The target is the protein component of ribonuclease P, from the candidate phyla of bacteria.

Target sequence: MLAAQNRLSKKTDFDAVLRGRARFTSKALYMKARPNKREVSRIGIMISKKVAKSAVTRNRIRRIIREEIGERIGDTRRECDMVFVGLPGLEKLSATEIRETTAKLIKEARVLC

Starting minibinder: PEDEEMSEEELERMASLFNSFRAYYLRQRREREPSTEELLEEFVRYFEENGFEPRFARALFTFL

Every structure and binding outcome described here was computed, and none was measured.

## Trial 1: S16D

For the S16D variant, predicted binding improved. Ser16, in the binder's first helix, had only grazed the target's Ser48 and Lys50. Aspartate rested against Ser48 and Lys49 and hydrogen-bonded to the Lys49 backbone. A carboxylate plausibly suited this lysine-rich loop, and the variant became the parent.

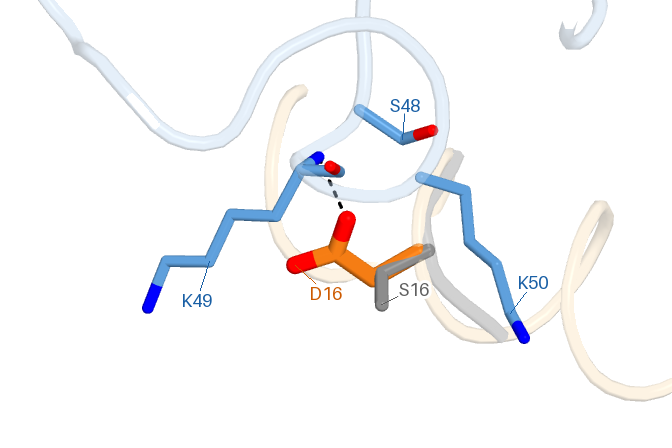
S16D beside the target's Ser48, Lys49 and Lys50, with the old side chain gray, the new one orange and target residues blue. Here and below, any dashes link polar atoms that lie close in one sampled model; the text goes by what most predictions agree on, which may be fewer bonds.

## Trial 2: E12H

E12H was predicted to be highly unfavorable and was discarded. Glu12, also in the first helix, had formed salt bridges with the target's Arg58 and Arg62. With histidine, the binder could not be placed reliably, which suggested that these arginines needed a negatively charged partner.

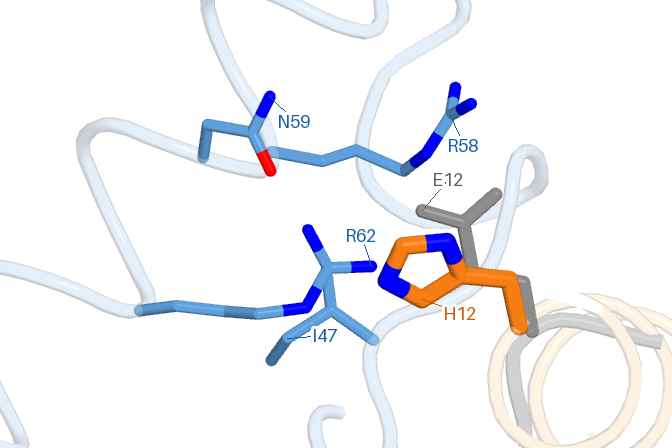
E12H laid onto the parent's pose, near the target's Arg58, Asn59 and Arg62.

## Trial 3: F18V and R55Y

For F18V with R55Y, the computed call was weaker binding, so the parent stayed. The binder's Phe18 had lain against the target's Tyr30 and Val85, whereas the shorter valine made no lasting contact. In the third helix, Tyr55 still touched the target's Asp15 but lacked arginine's complementary charge. Either substitution could have been responsible.

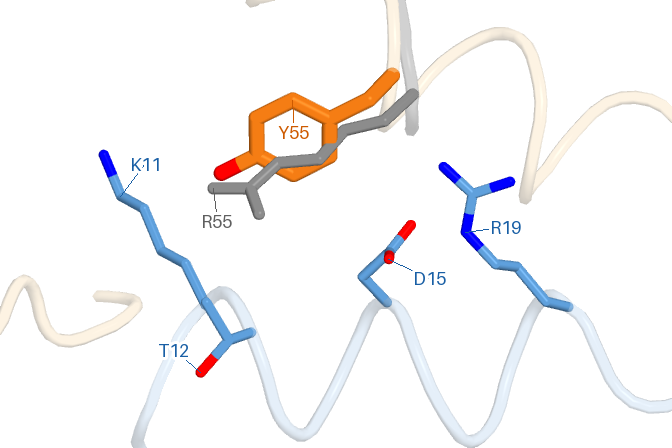
R55Y among the target's Lys11, Thr12, Asp15 and Arg19.

## Trial 4: E4K and A59E

Together, E4K and A59E seemed to hurt predicted binding badly and were dropped. The binder's Glu4 had formed a salt bridge with the target's Lys11, and Ala59 had sat against the target's Leu18 and Arg19. No trustworthy complex emerged. Charge repulsion at position 4 and crowding at position 59 were both possible causes.

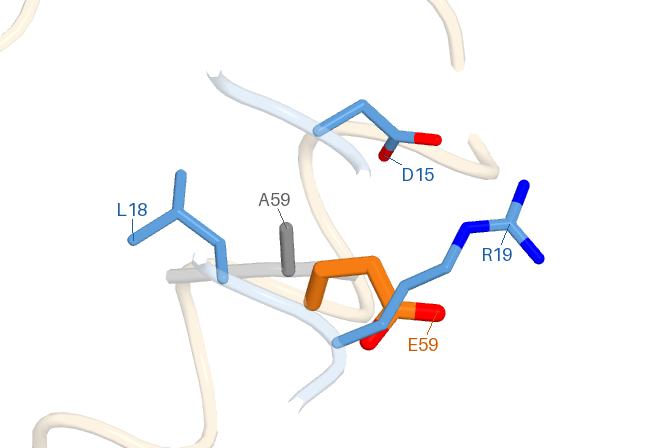
A59E near the target's Asp15, Leu18 and Arg19.

## Trial 5: L64W

L64W was expected to leave the binder far less able to bind and was rejected. At the binder's C-terminus, leucine and tryptophan alike only brushed the target's Arg23. Elsewhere, the binder's Glu8 gained a salt bridge to target Arg7, while its Arg22 lost touch with target Leu87. These shifts did not explain so large a drop.

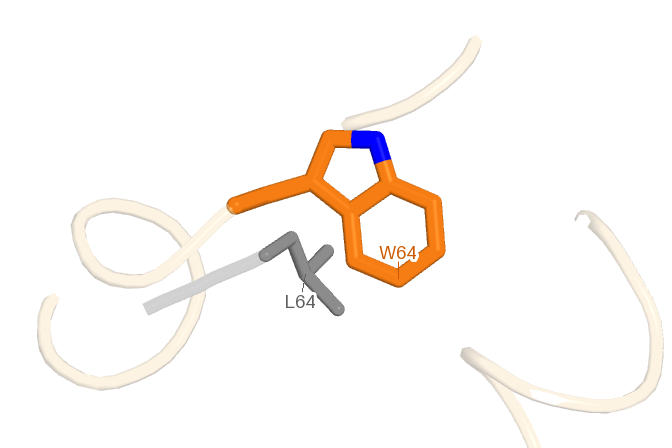
L64W, with no target residue close enough to draw.

## Trial 6: F63L

Introduced into the parent, F63L tightened modelled binding and was carried forward. Phe63, ending the third helix, had touched the target's Leu18, Arg23, Tyr30, Met31, Lys32 and Val85. Leucine retained only Arg23, Tyr30 and Lys32, including the backbone hydrogen bond to Arg23. The contacts did not explain the gain, though a smaller hydrophobic group may have fitted more easily.

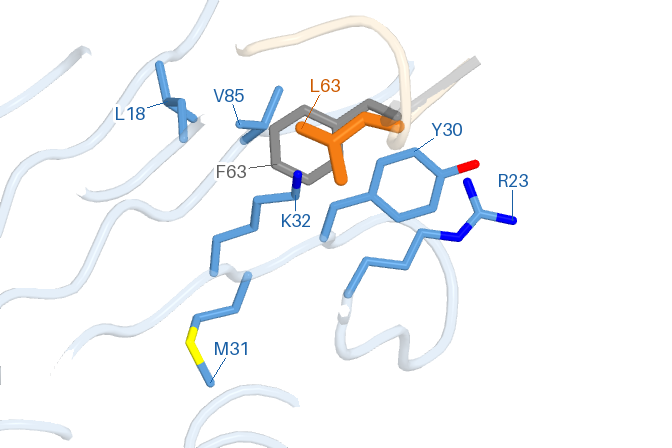
F63L among the target's Leu18, Arg23, Tyr30, Met31, Lys32 and Val85.

## Trial 7: T62S

With T62S, predicted binding stayed about the same, and the parent was retained. Serine kept the hydrogen bond from the binder's third helix to the target's Lys32, while a second bond moved from the backbone of target Gly20 to that of Leu18. Threonine's methyl group appeared dispensable.

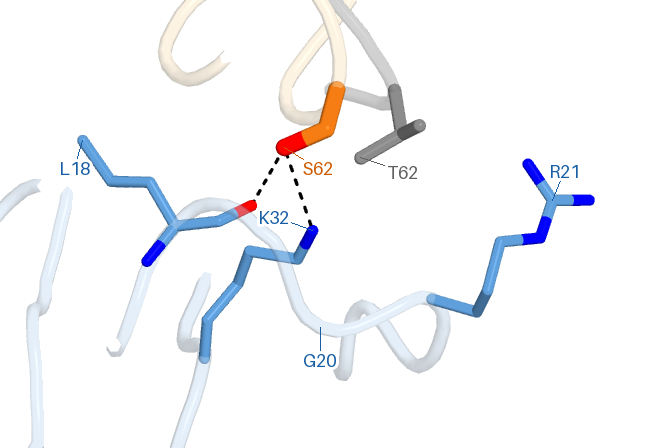
T62S near the target's Leu18, Gly20, Arg21 and Lys32.

## Trial 8: A59G

A59G had little computed effect and was not adopted here. Glycine gave up alanine's packing against the target's Leu18 and Arg19, but its backbone hydrogen-bonded to the target's Lys32. The binder's Ala15 also reached target Ile47, so gains and losses may have balanced.

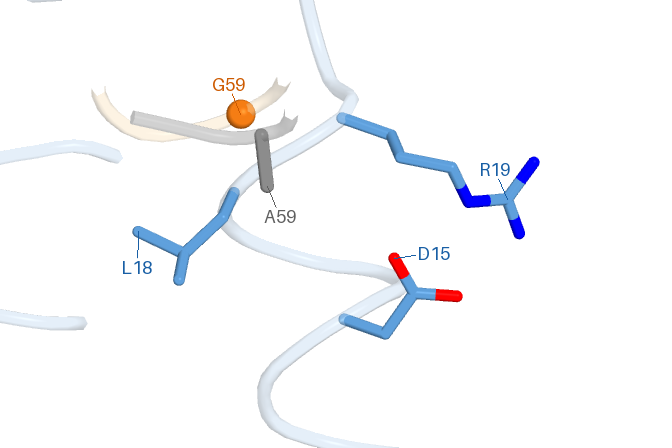
A59G beside the target's Asp15, Leu18 and Arg19.

## Trial 9: R55S

The prediction for R55S was that binding went down, so Arg55 stayed. Serine lost arginine's contact with the target's Asp15, and its backbone hydrogen-bonded to the target's Arg19 instead. The binder's Glu5 also lost a hydrogen bond to target Ser9. A long, positive side chain probably suited Asp15 better.

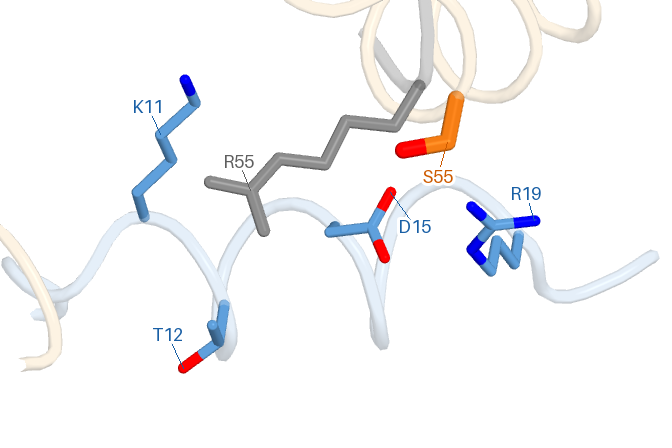
R55S among the target's Lys11, Thr12, Asp15 and Arg19.

## Trial 10: F18Q

F18Q appeared to damage modelled binding severely and was discarded. Glutamine hydrogen-bonded to the target's Tyr30 but lost the ring's packing against Tyr30 and Val85. Nearby, the binder's Asn19 let go of target Gly86 and Pro88, and its Arg22 lost a hydrogen bond to Tyr30. As valine had hinted, this patch seemed to need a large hydrophobic group.

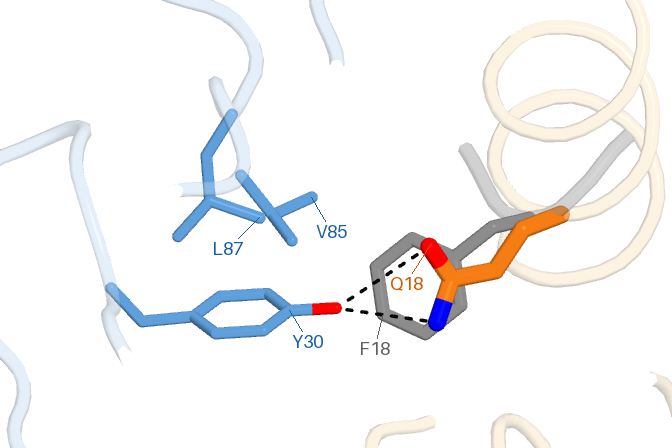
F18Q facing the target's Tyr30, Val85 and Leu87.

## Trial 11: E5P and T62S

E5P with T62S was predicted to leave the binder less able to bind, and neither was kept. Proline removed Glu5's hydrogen bond to the target's Ser9 and its salt bridge to Lys10, while Ser62 still bonded to the target's Lys32. Since T62S alone had been neutral, proline was the likelier cause.

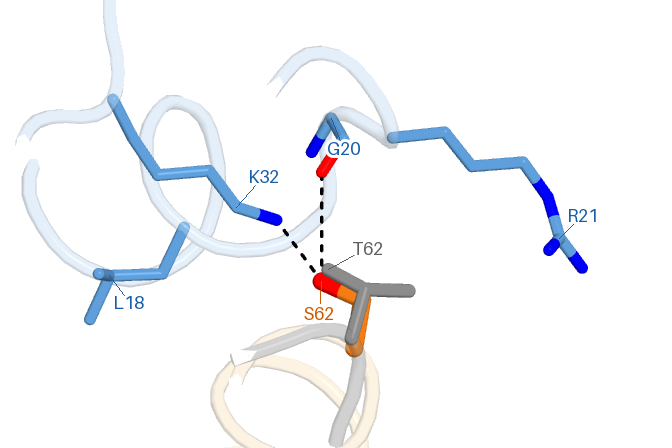
T62S near the target's Leu18, Gly20, Arg21 and Lys32.

## Trial 12: R22Y

Placed in the parent, R22Y loosened computed binding and was dropped. Arg22, in the first helix, had hydrogen-bonded to the target's Tyr30 and leaned on Leu87. Tyrosine hardly reached either, and the binder's Phe18 traded Tyr30 for Leu87. The rigid ring was perhaps unable to place a hydrogen-bonding group as arginine had.

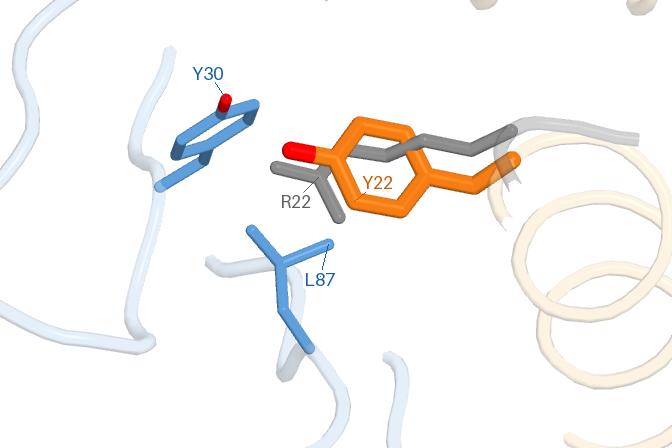
R22Y beside the target's Tyr30 and Leu87.

## Trial 13: M6F and A59G

For M6F with A59G, predicted binding improved, and this variant became the parent. In the binder's N-terminal loop, Phe6 kept methionine's backbone hydrogen bond with the target's Ser9 and its packing against Lys11 and Phe14. Gly59 again bonded to the target's Lys32. Because A59G alone had been neutral, the gain probably came from Phe6, whose ring may have fitted Phe14 better.

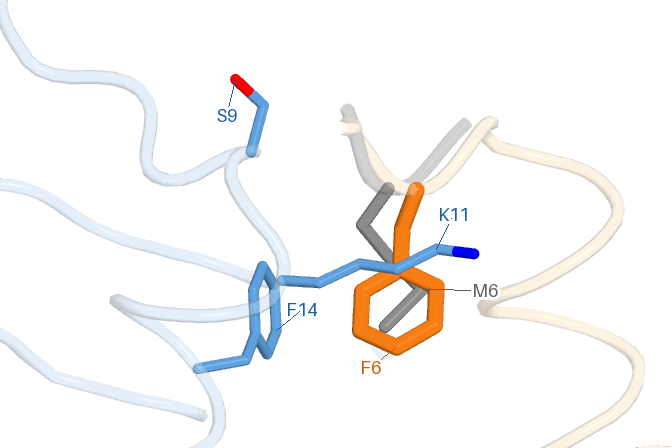
M6F beside the target's Ser9, Lys11 and Phe14.

## Trial 14: E2M and E5P

E2M with E5P had no clear predicted effect, so the parent stayed. Unlike Glu2, Met2 settled against the target's Lys11, Thr12 and Asp15. Pro5 kept contact with target Ser9 but not Lys10, and the binder's Glu4 lost its salt bridge to Lys11. Proline may have cost less this time because Glu5 already lacked its hydrogen bond and salt bridge, or Met2 may have compensated.

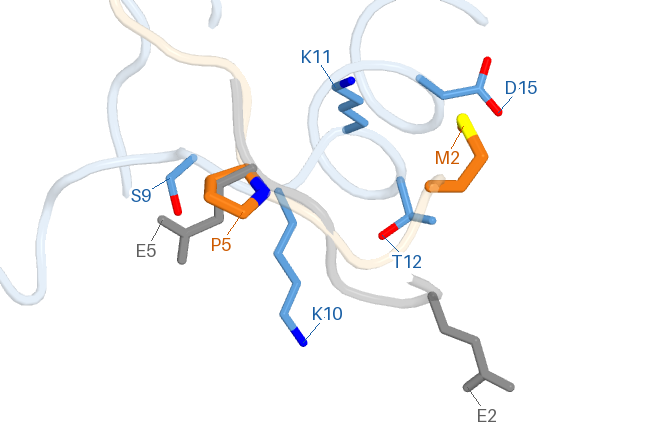
E2M and E5P near the target's Ser9, Lys10, Lys11, Thr12 and Asp15.

## Trial 15: E2M

For E2M alone, the computed call was flat, and it was not adopted. Like glutamate, methionine merely skimmed the target's Thr12. Its closer packing in the previous trial therefore seemed to depend on Pro5.

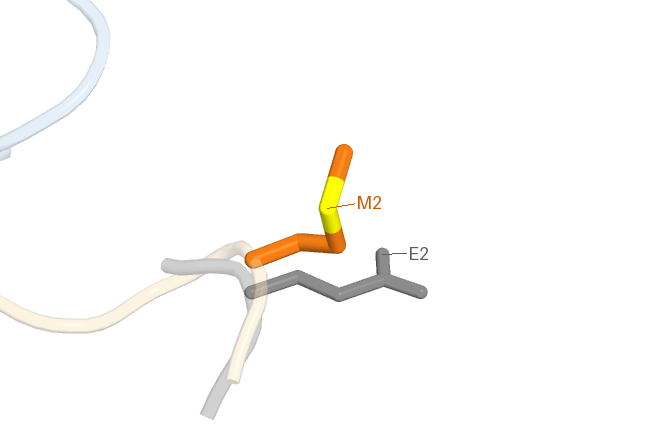
E2M, with no target residue close enough to draw.

## Trial 16: E4D and L63G

E4D with L63G seemed to hurt predicted binding greatly, and both were discarded. The model found no dependable pose. Aspartate shortened the side chain that had paired with the target's Lys11, and glycine removed the one resting on the target's Arg23, Tyr30 and Lys32. Their effects could not be separated.

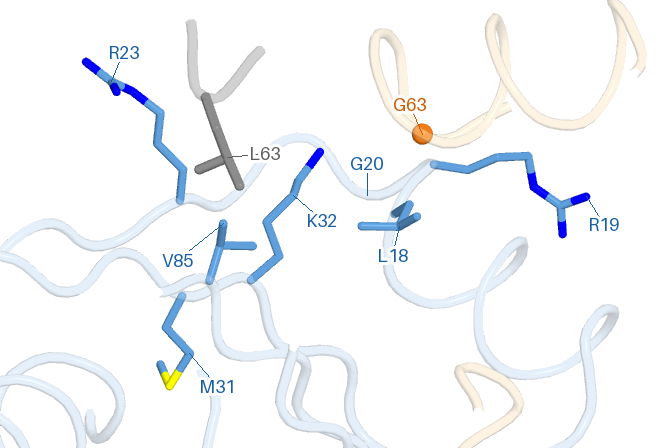
L63G laid onto the parent's pose, near the target's Leu18, Arg23, Lys32 and Val85.

## Trial 17: E41A

E41A was expected to leave the binder about as able to bind as before, and the parent was kept. Position 41 lay in the binder's second helix, where neither side chain made lasting contact with the target, which probably explained the tolerance.

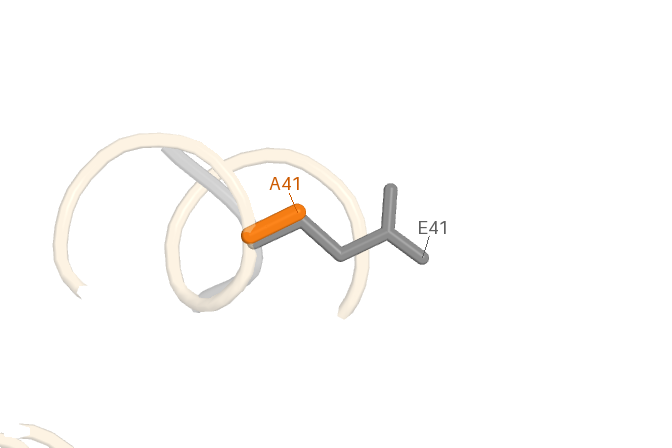
E41A, with no target residue close enough to draw.

## Trial 18: F6H

Built into the parent, F6H sharply loosened modelled binding and was rejected. Phe6 had nestled against the target's Lys11 and Phe14, but histidine yielded no convincing complex. Since methionine had also served here, the site apparently needed hydrophobicity more than a ring.

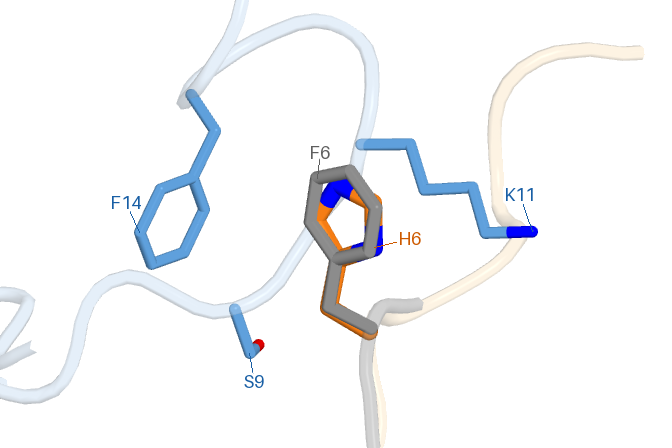
F6H beside the target's Ser9, Lys11 and Phe14.

## Trial 19: R22Q

With R22Q, predicted binding persisted largely unchanged, and Arg22 was retained. Glutamine preserved the hydrogen bond to the target's Tyr30 that tyrosine had lost, suggesting that this bond mattered more than a positive charge.

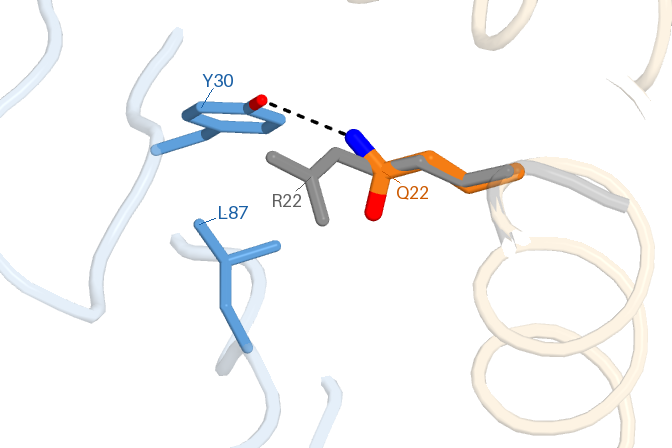
R22Q beside the target's Tyr30 and Leu87.

## What the target favored

The best design carried M6F, S16D, A59G and F63L, and was predicted to bind far better than the starting minibinder.

Final sequence: PEDEEFSEEELERMADLFNSFRAYYLRQRREREPSTEELLEEFVRYFEENGFEPRFARGLFTLL

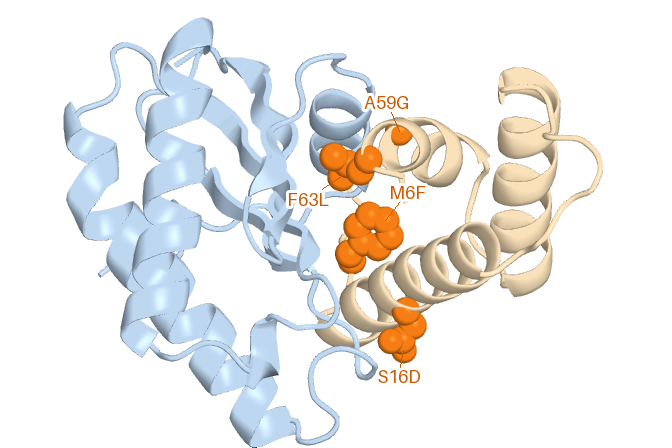
The final complex, with the target pale blue, the binder pale orange and side chains that differ from the start as orange spheres.

The predictions favored hydrophobic side chains at three binder positions: phenylalanine at 6 against the target's Phe14, phenylalanine at 18 against its Tyr30 and Val85, and leucine at 63 beside its Arg23, Tyr30 and Lys32. The binder's Leu11, Met14, Ala15 and Leu60 covered the target's Met46, though none was varied.

Around these, the predictions favored complementary polar groups: Glu12 for the target's Arg58 and Arg62, Asp16 for its Ser48 and Lys49, Arg55 for its Asp15, and arginine or glutamine at 22 for its Tyr30. The binder's Glu4 paired with target Lys11, but was only changed alongside other residues. Binder positions 2, 41, 59 and 62 tolerated the single substitutions tried.

The predictions argued against polar side chains at binder positions 6 and 18, losing the charge at 12, serine at 55, tyrosine at 22 and tryptophan at 64.